A proline in a loop, with a leucine beside it, marked the binding site on a FeoA domain protein from Clostridia. The binder was a nanobody of 120 residues. All structures and binding outcomes here were computed predictions, and none was measured at the bench.

Target sequence: MEKRKVLSKVEIGNLGKVLDINCEGDDRRRFLDLGVVKGTKIKPVLISPLGDPRAYEIRGSIIAFRKEDADKIEVFEV

Starting nanobody: QVQLVESGGGMVQPGGSLRLSCAASGFTIDTEAWSWVRRAPGKGPEWVSSINRDGSIILYADSVKGRFTISRDNAKNTLYLQMNSLKPEDTALYYCAKQTITGGRVYADWGQGTQVTVSS

A model of the two together, with the target as the first chain:
């Protein structure tokens, strides 16, 4: 029943639990500063009218990620 | 079915302020969000800000965070964008959109836009 995918593929309202962060350098540091680490639960909650970016709830905050950034985060969809 | 009319644009100097309005008329779909999107000269559309149905979710693009404030007045069926500390880079045609998400797809009605010009 495990459903492994990139964060951008999690349906609005569903939870994704972080498995891995597939980037290096400044991008990886930015994710870590936002609290995105293995085990972090992230939920997409809104889509812009352009279809991108999407808004994600992370540790009580709401953050907008574009698809190219969300694709770097591997999650298990719960 | 929904008609959106933006207003409040104009010419201002850098550091100035403007308040945009977007009045909606026609049938209102139950599940909705409001957004501002802008199109600068020679550029594609850029998402600016969104507010969800009950105002519990409010988002801004990094480029406007701390300077712009989105709000809505449900009694007047109107969306606002308060723009402070305006920069030449904010020059654009500003559109509002009222949207519904059904089956994972976003559907939006768009206004025709209001021009904001920031120059000396």
């Amino acid at each position: 029943m495990e459903k492994r995918k990139v964060l951008s593929k999690v349906e609005i309202g569903n939870l994704g639990k972080v498995l891995d962060i597939n980037c290096e350098g400044d991008d990886r540091r930015r994710f870590l500063d936002l609290g995105v680490v293995k085990g972090t639960k992230i939920k997409p909650v809104l889509i812009s009218p352009l279809g991108d970016p999407r808004a994600y709830e992370i540790r009580g905050s709401i953050i907008a990620f574009r698809k190219e950034d969300a694709d770097k985060i591997e999650v298990f969809e719960v | 079915q929904v008609q959106l009319v933006e207003s409040g644009g104009g010419m201002v100097q850098p550091g100035g302020s403007l308040r945009l309005s977007c009045a909606a008329s026609g049938f209102t779909i139950d599940t909705e969000a409001w957004s501002w999107v802008r199109r600068a000269p020679g550029k594609g559309p850029e998402w600016v800000s969104s507010i969800n149905r009950d105002g519990s979710i409010i988002l801004y693009a990094d480029s406007v965070k701390g300077r712009f404030t989105i709000s809505r007045d449900n009694a007047k069926n109107t969306l606002y964008l308060q723009m402070n500390s305006l920069k030449p880079e904010d020059t654009a045609l500003y559109y509002c959109a009222k949207q519904t998400i059904t089956g994972g797809r976003v559907y939006a009605d768009w206004g025709q836009g209001t021009q904001v010009t920031v120059s000396s």

Numbering ran sequentially along each chain, not by an antibody scheme. That proline, target Pro49, sat among binder Ser35, Ala97, Gln99 and Trp110, while target Leu50 met framework Val37, Pro45 and Trp110. Binder Trp47 covered target Ser48, Pro53 and Ala64, and CDR1 and CDR2 rested on the target's hydrophobic strand residues.

In round 1, variant L59A/V106N behaved in prediction as a greatly improved binder. CDR2 Leu59 had pressed against target Ala55 and Ile62, which alanine only brushed. CDR3 Val106 had grazed target Ser48, Pro49 and Gly51, whereas asparagine grazed Ile47. Framework Asp62 gained a salt bridge to target Arg30. Perhaps the smaller residue at 59 let those charges approach, but neither edit was tested alone. Both were carried forward in the running best.

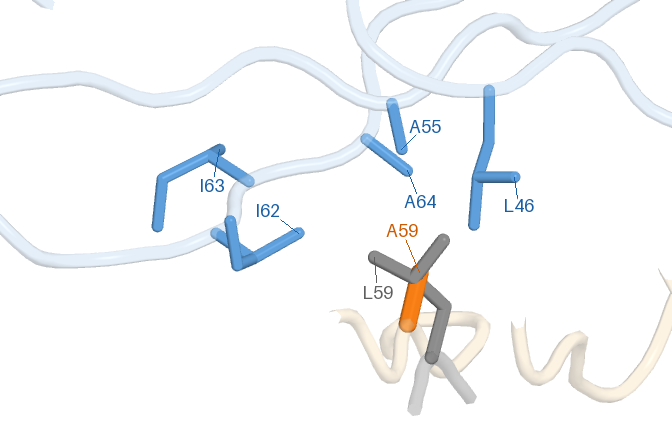
L59A near target Leu46, Ala55, Ile62, Ile63 and Ala64, with the old side chain gray, the new orange and the target's residues blue. Dashes in these pictures mark polar contacts in a single prediction; only those that persist from model to model count as bonds in the text.

Given N52I/Q99R in round 2, the model expected sharply diminished binding. CDR2 Asn52 had only skimmed target Leu46, but CDR3 Gln99 had lain against target Pro49 and hydrogen-bonded to the backbone of Ile47. The variant could not be placed reliably. A longer, charged arginine may have been unable to make the same bond.

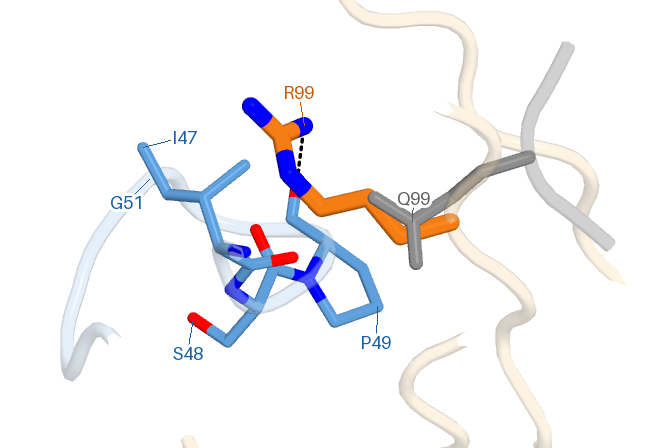
Q99R beside target Ile47, Ser48, Pro49 and Gly51.

Round 3 entered S50D/I58V, a large predicted regression from the running best. In CDR2, Ser50 had lightly touched target Leu46, and Ile58 target Ile62. No dependable arrangement emerged, possibly because burying aspartate's charge beside a leucine was costly.

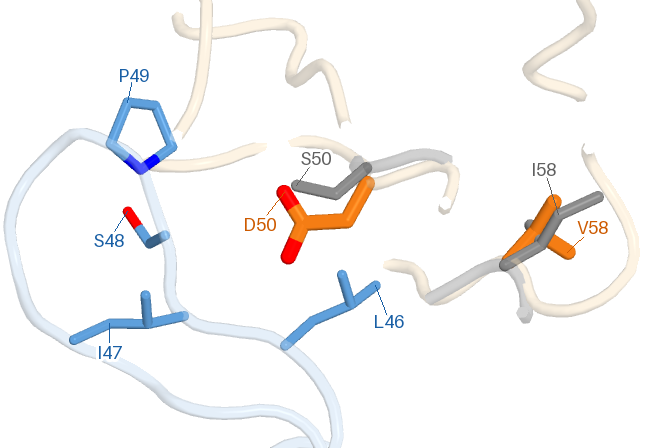
S50D/I58V overlaid on the earlier pose, with target Leu46 through Pro49.

In round 4, variant N52Y/I58V was modelled as a severely compromised binder. Both CDR2 positions had made only faint contacts, with target Leu46 and Ile62 respectively, yet the docking became uncertain. Tyrosine may have been too bulky, although I58V, shared with the previous round, could also have been responsible.

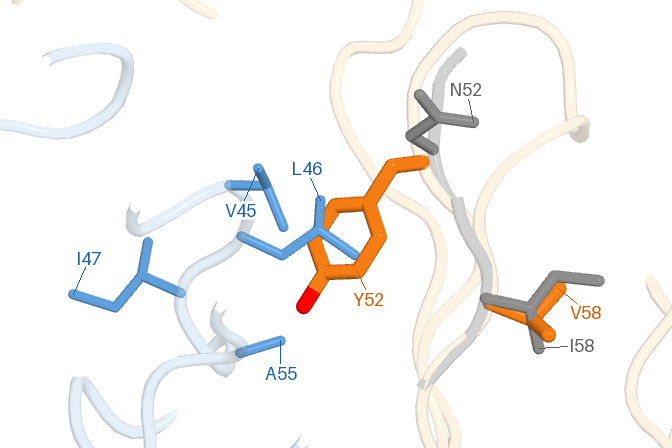
N52Y/I58V overlaid on the earlier pose, with target Val45, Leu46, Ile47 and Ala55.

With S35Q/S50R in round 5, expected binding fell steeply. CDR1 Ser35 had nestled against target Pro49, with binder Ser50 at the edge of target Leu46. The model found no convincing fit, suggesting too little room for two long side chains in place of serines.

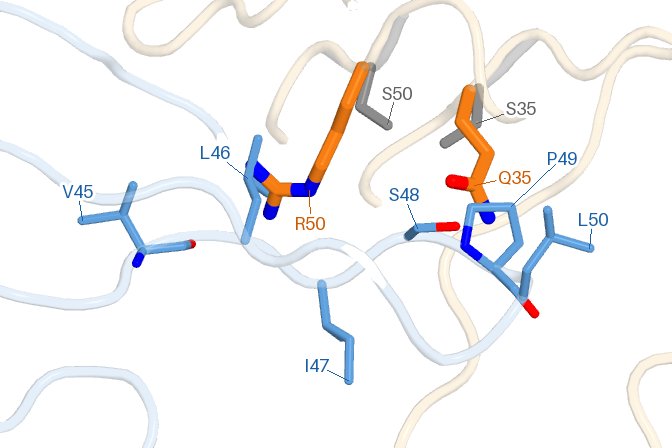
S35Q/S50R overlaid on the earlier pose, with target Val45 through Leu50.

Round 6 brought S35I/A59W, a major predicted step back. Branched isoleucine replaced the serine against target Pro49, and tryptophan replaced the alanine near target Ala55 and Ile62. No trustworthy complex resulted. Hydrophobic side chains matched these surfaces chemically, so size or shape was the likelier problem.

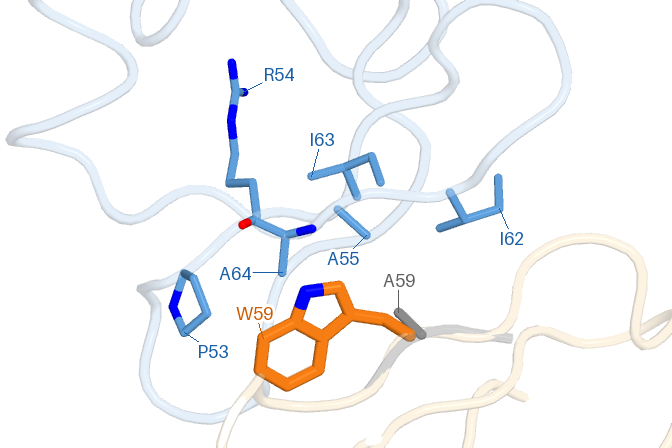
A59W overlaid on the earlier pose, with target Pro53 through Ala55 and Ile62 through Ala64.

Variant S50V/A108M, in round 7, was predicted to be a far poorer binder. Binder Ser50 had glanced off target Leu46, and CDR3 Ala108 off target Pro49. Larger nonpolar residues left the binder without a clear placement, a reminder that light contact need not mean spare room.

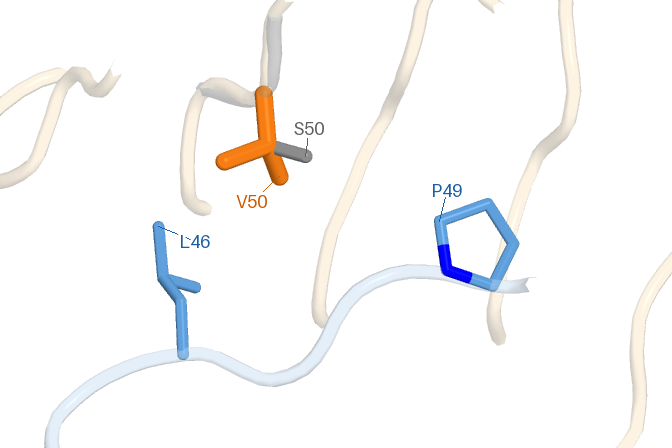
S50V overlaid on the earlier pose, with target Leu46 and Pro49.

Given A33L/N52V in round 8, the model expected much weaker binding. In the running best, CDR1 Ala33 and CDR2 Asn52 both just reached target Leu46. Two branched replacements may have crowded that spot, but the variant's position was too uncertain to show it.

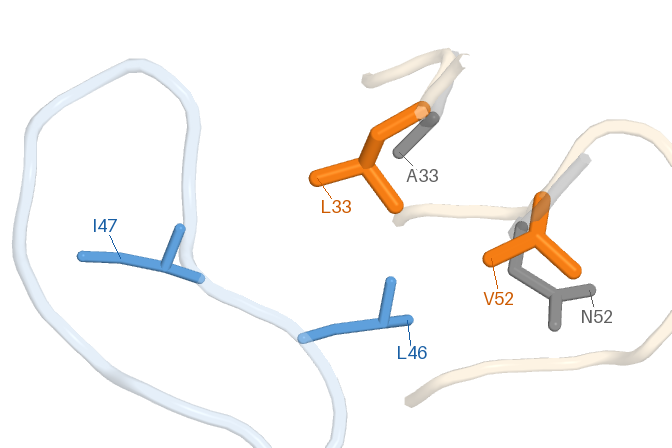
A33L/N52V overlaid on the earlier pose, with target Leu46 and Ile47.

The entry for round 9, I58K/A59L, was a large computed regression. Binder Lys58 lost isoleucine's slight contact with target Ile62, while the restored Leu59 leaned on target Ala55. Binder Ile101 gained packing against target Ile12, but Trp47 came off target Ala64, Ile57 came off target Val45, and the Asp62 salt bridge to target Arg30 disappeared. This fitted the idea that leucine at 59 hindered the bridge, though the lysine may have contributed.

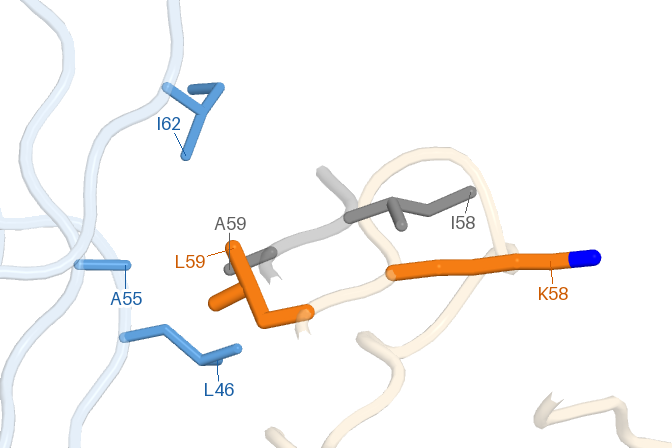
I58K/A59L beside target Leu46, Ala55 and Ile62.

In round 10, variant S35M/Q99I behaved in the model as a badly compromised binder. Both original residues had lined the seat of target Pro49, and the variant had no reliable docking. Isoleucine's side chain could not supply glutamine's hydrogen bond to target Ile47, and methionine may have crowded the proline.

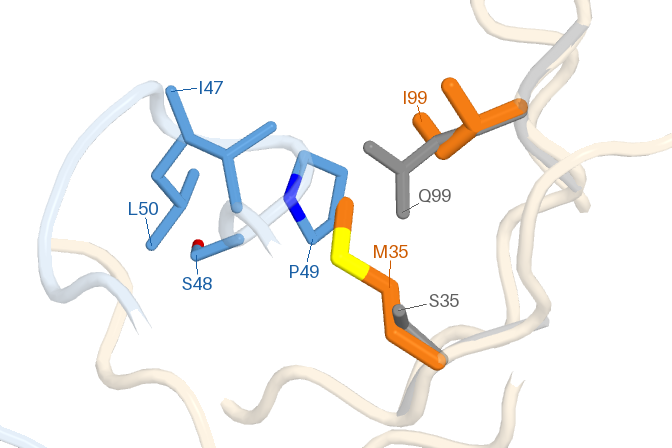
S35M/Q99I overlaid on the earlier pose, with target Ile47 through Leu50.

For S35F/N52I in round 11, expected binding was greatly diminished. An aromatic ring replaced the serine against target Pro49, and isoleucine the asparagine near target Leu46, leaving the complex unresolved. Every enlargement of binder Ser35 had fared poorly, suggesting a tight space, although each came with another edit.

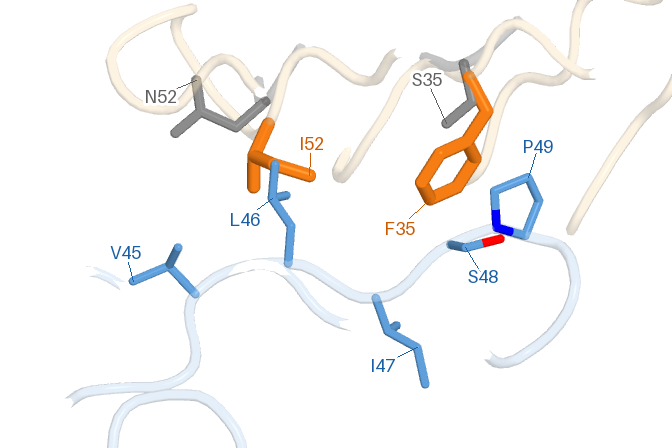
S35F/N52I overlaid on the earlier pose, with target Val45 through Pro49.

Round 12 entered E32Y/A33V, a predicted improvement on the running best. In CDR1, Glu32 had made no lasting contact, whereas tyrosine brushed target Ile12, Val45 and Leu46. Val33 settled against target Leu46, which alanine had hardly reached, though binder Ile57 lost its packing on target Ile62. Shedding a charge and adding modest nonpolar bulk plausibly suited this hydrophobic patch. Valine may have fitted where round 8's leucine did not, but the partner edits differed. Both new edits were carried forward.

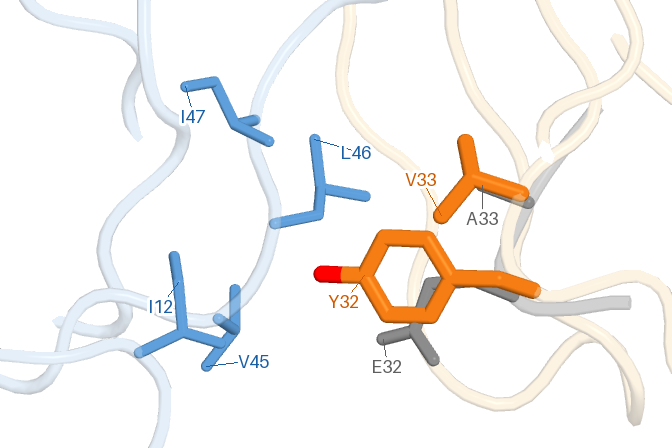
E32Y/A33V beside target Ile12, Val45, Leu46 and Ile47.

Variant I29F/D54N, in round 13, was modelled as a weaker binder than the new running best. Neither CDR1 position 29 nor CDR2 position 54 held a steady contact with the target before or after, so the contacts did not explain the decline.

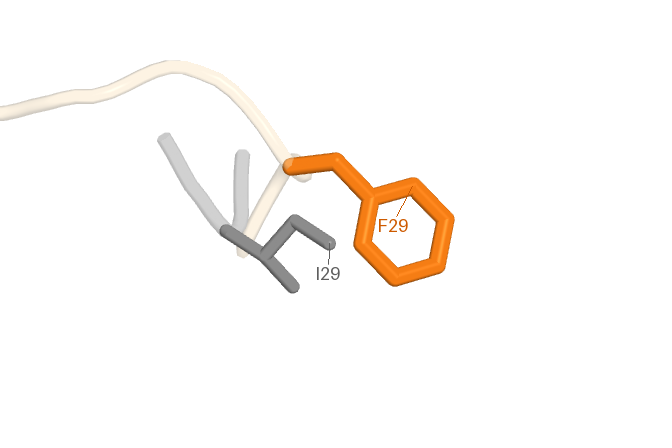
I29F, with no target residue near enough to draw.

Given R53H/D54N in round 14, the model expected diminished binding. Old and new residues at these CDR2 positions made no persistent target contact. D54N was shared with round 13 but never isolated, and the cause remained open.

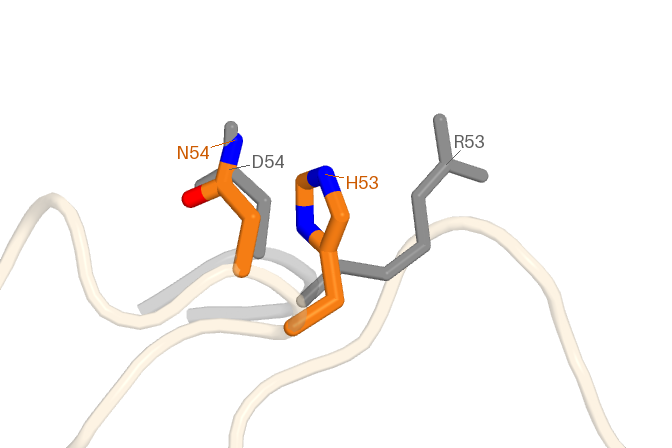
R53H/D54N, with no target residue within drawing range.

Round 15 brought A59M/Q99A, a steep predicted regression. Alanine removed the side chain that had bonded to target Ile47 and lain against Pro49, while methionine added bulk near target Ala55 and Ile62. Either could explain why no credible placement was found.

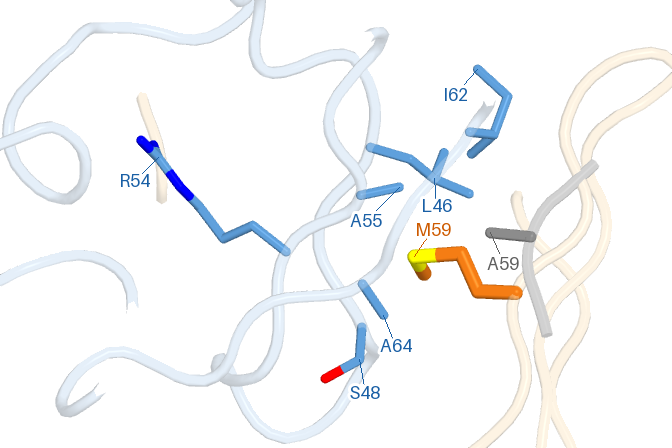
A59M beside target Leu46, Ser48, Arg54, Ala55, Ile62 and Ala64.

In round 16, variant Y32N/S50N behaved in prediction as a much poorer binder. Binder Asn32 lost tyrosine's light contacts with target Ile12, Val45 and Leu46. Binder Ser50 by now rested against target Leu46, and asparagine kept that contact while adding a hydrogen bond to the backbone of target Ile47. The binder also shifted on the target, so an extra hydrogen bond was no guarantee of a better design.

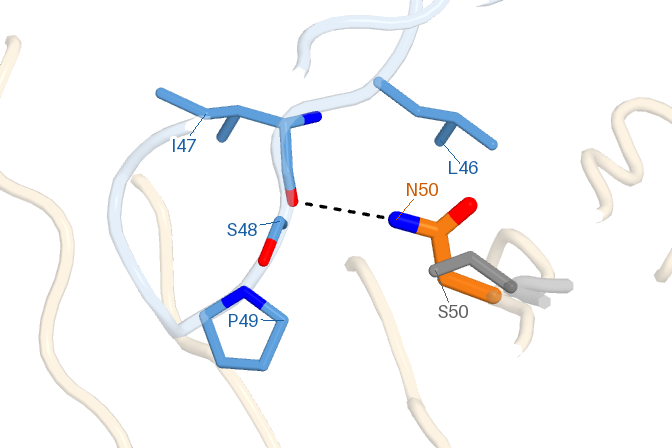
S50N beside target Leu46, Ile47, Ser48 and Pro49.

The overall best was the round 12 design, carrying E32Y/A33V/L59A/V106N. Its predicted binding was far better than the start's, and its interface was modelled with confidence.

Final nanobody: QVQLVESGGGMVQPGGSLRLSCAASGFTIDTYVWSWVRRAPGKGPEWVSSINRDGSIIAYADSVKGRFTISRDNAKNTLYLQMNSLKPEDTALYYCAKQTITGGRNYADWGQGTQVTVSS

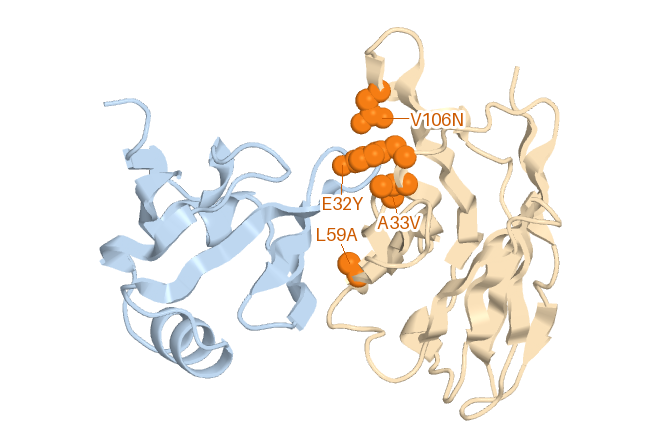
The whole final complex, with the target pale blue, the binder pale orange and side chains changed from the start as orange spheres.

The predictions favored a snug seat for target Pro49 and Leu50, built from the binder's small Ser35 and Ala97 and nonpolar Val37, Pro45 and Trp110, with Trp47 alongside. Binder Gln99 supplied an amide for the backbone of target Ile47. Around target Leu46, the preferred binder offered compact Val33 and Ser50, hydrophobic Ile57 and aromatic Tyr32. A small residue at binder position 59, introduced together with Asn106, accompanied the salt bridge from acidic Asp62 to target Arg30. The predictions argued against enlarging binder positions 35, 50 or 59, replacing Gln99 or Ile58, or making Asn52 hydrophobic, with the caution that every edit was judged as one of a pair.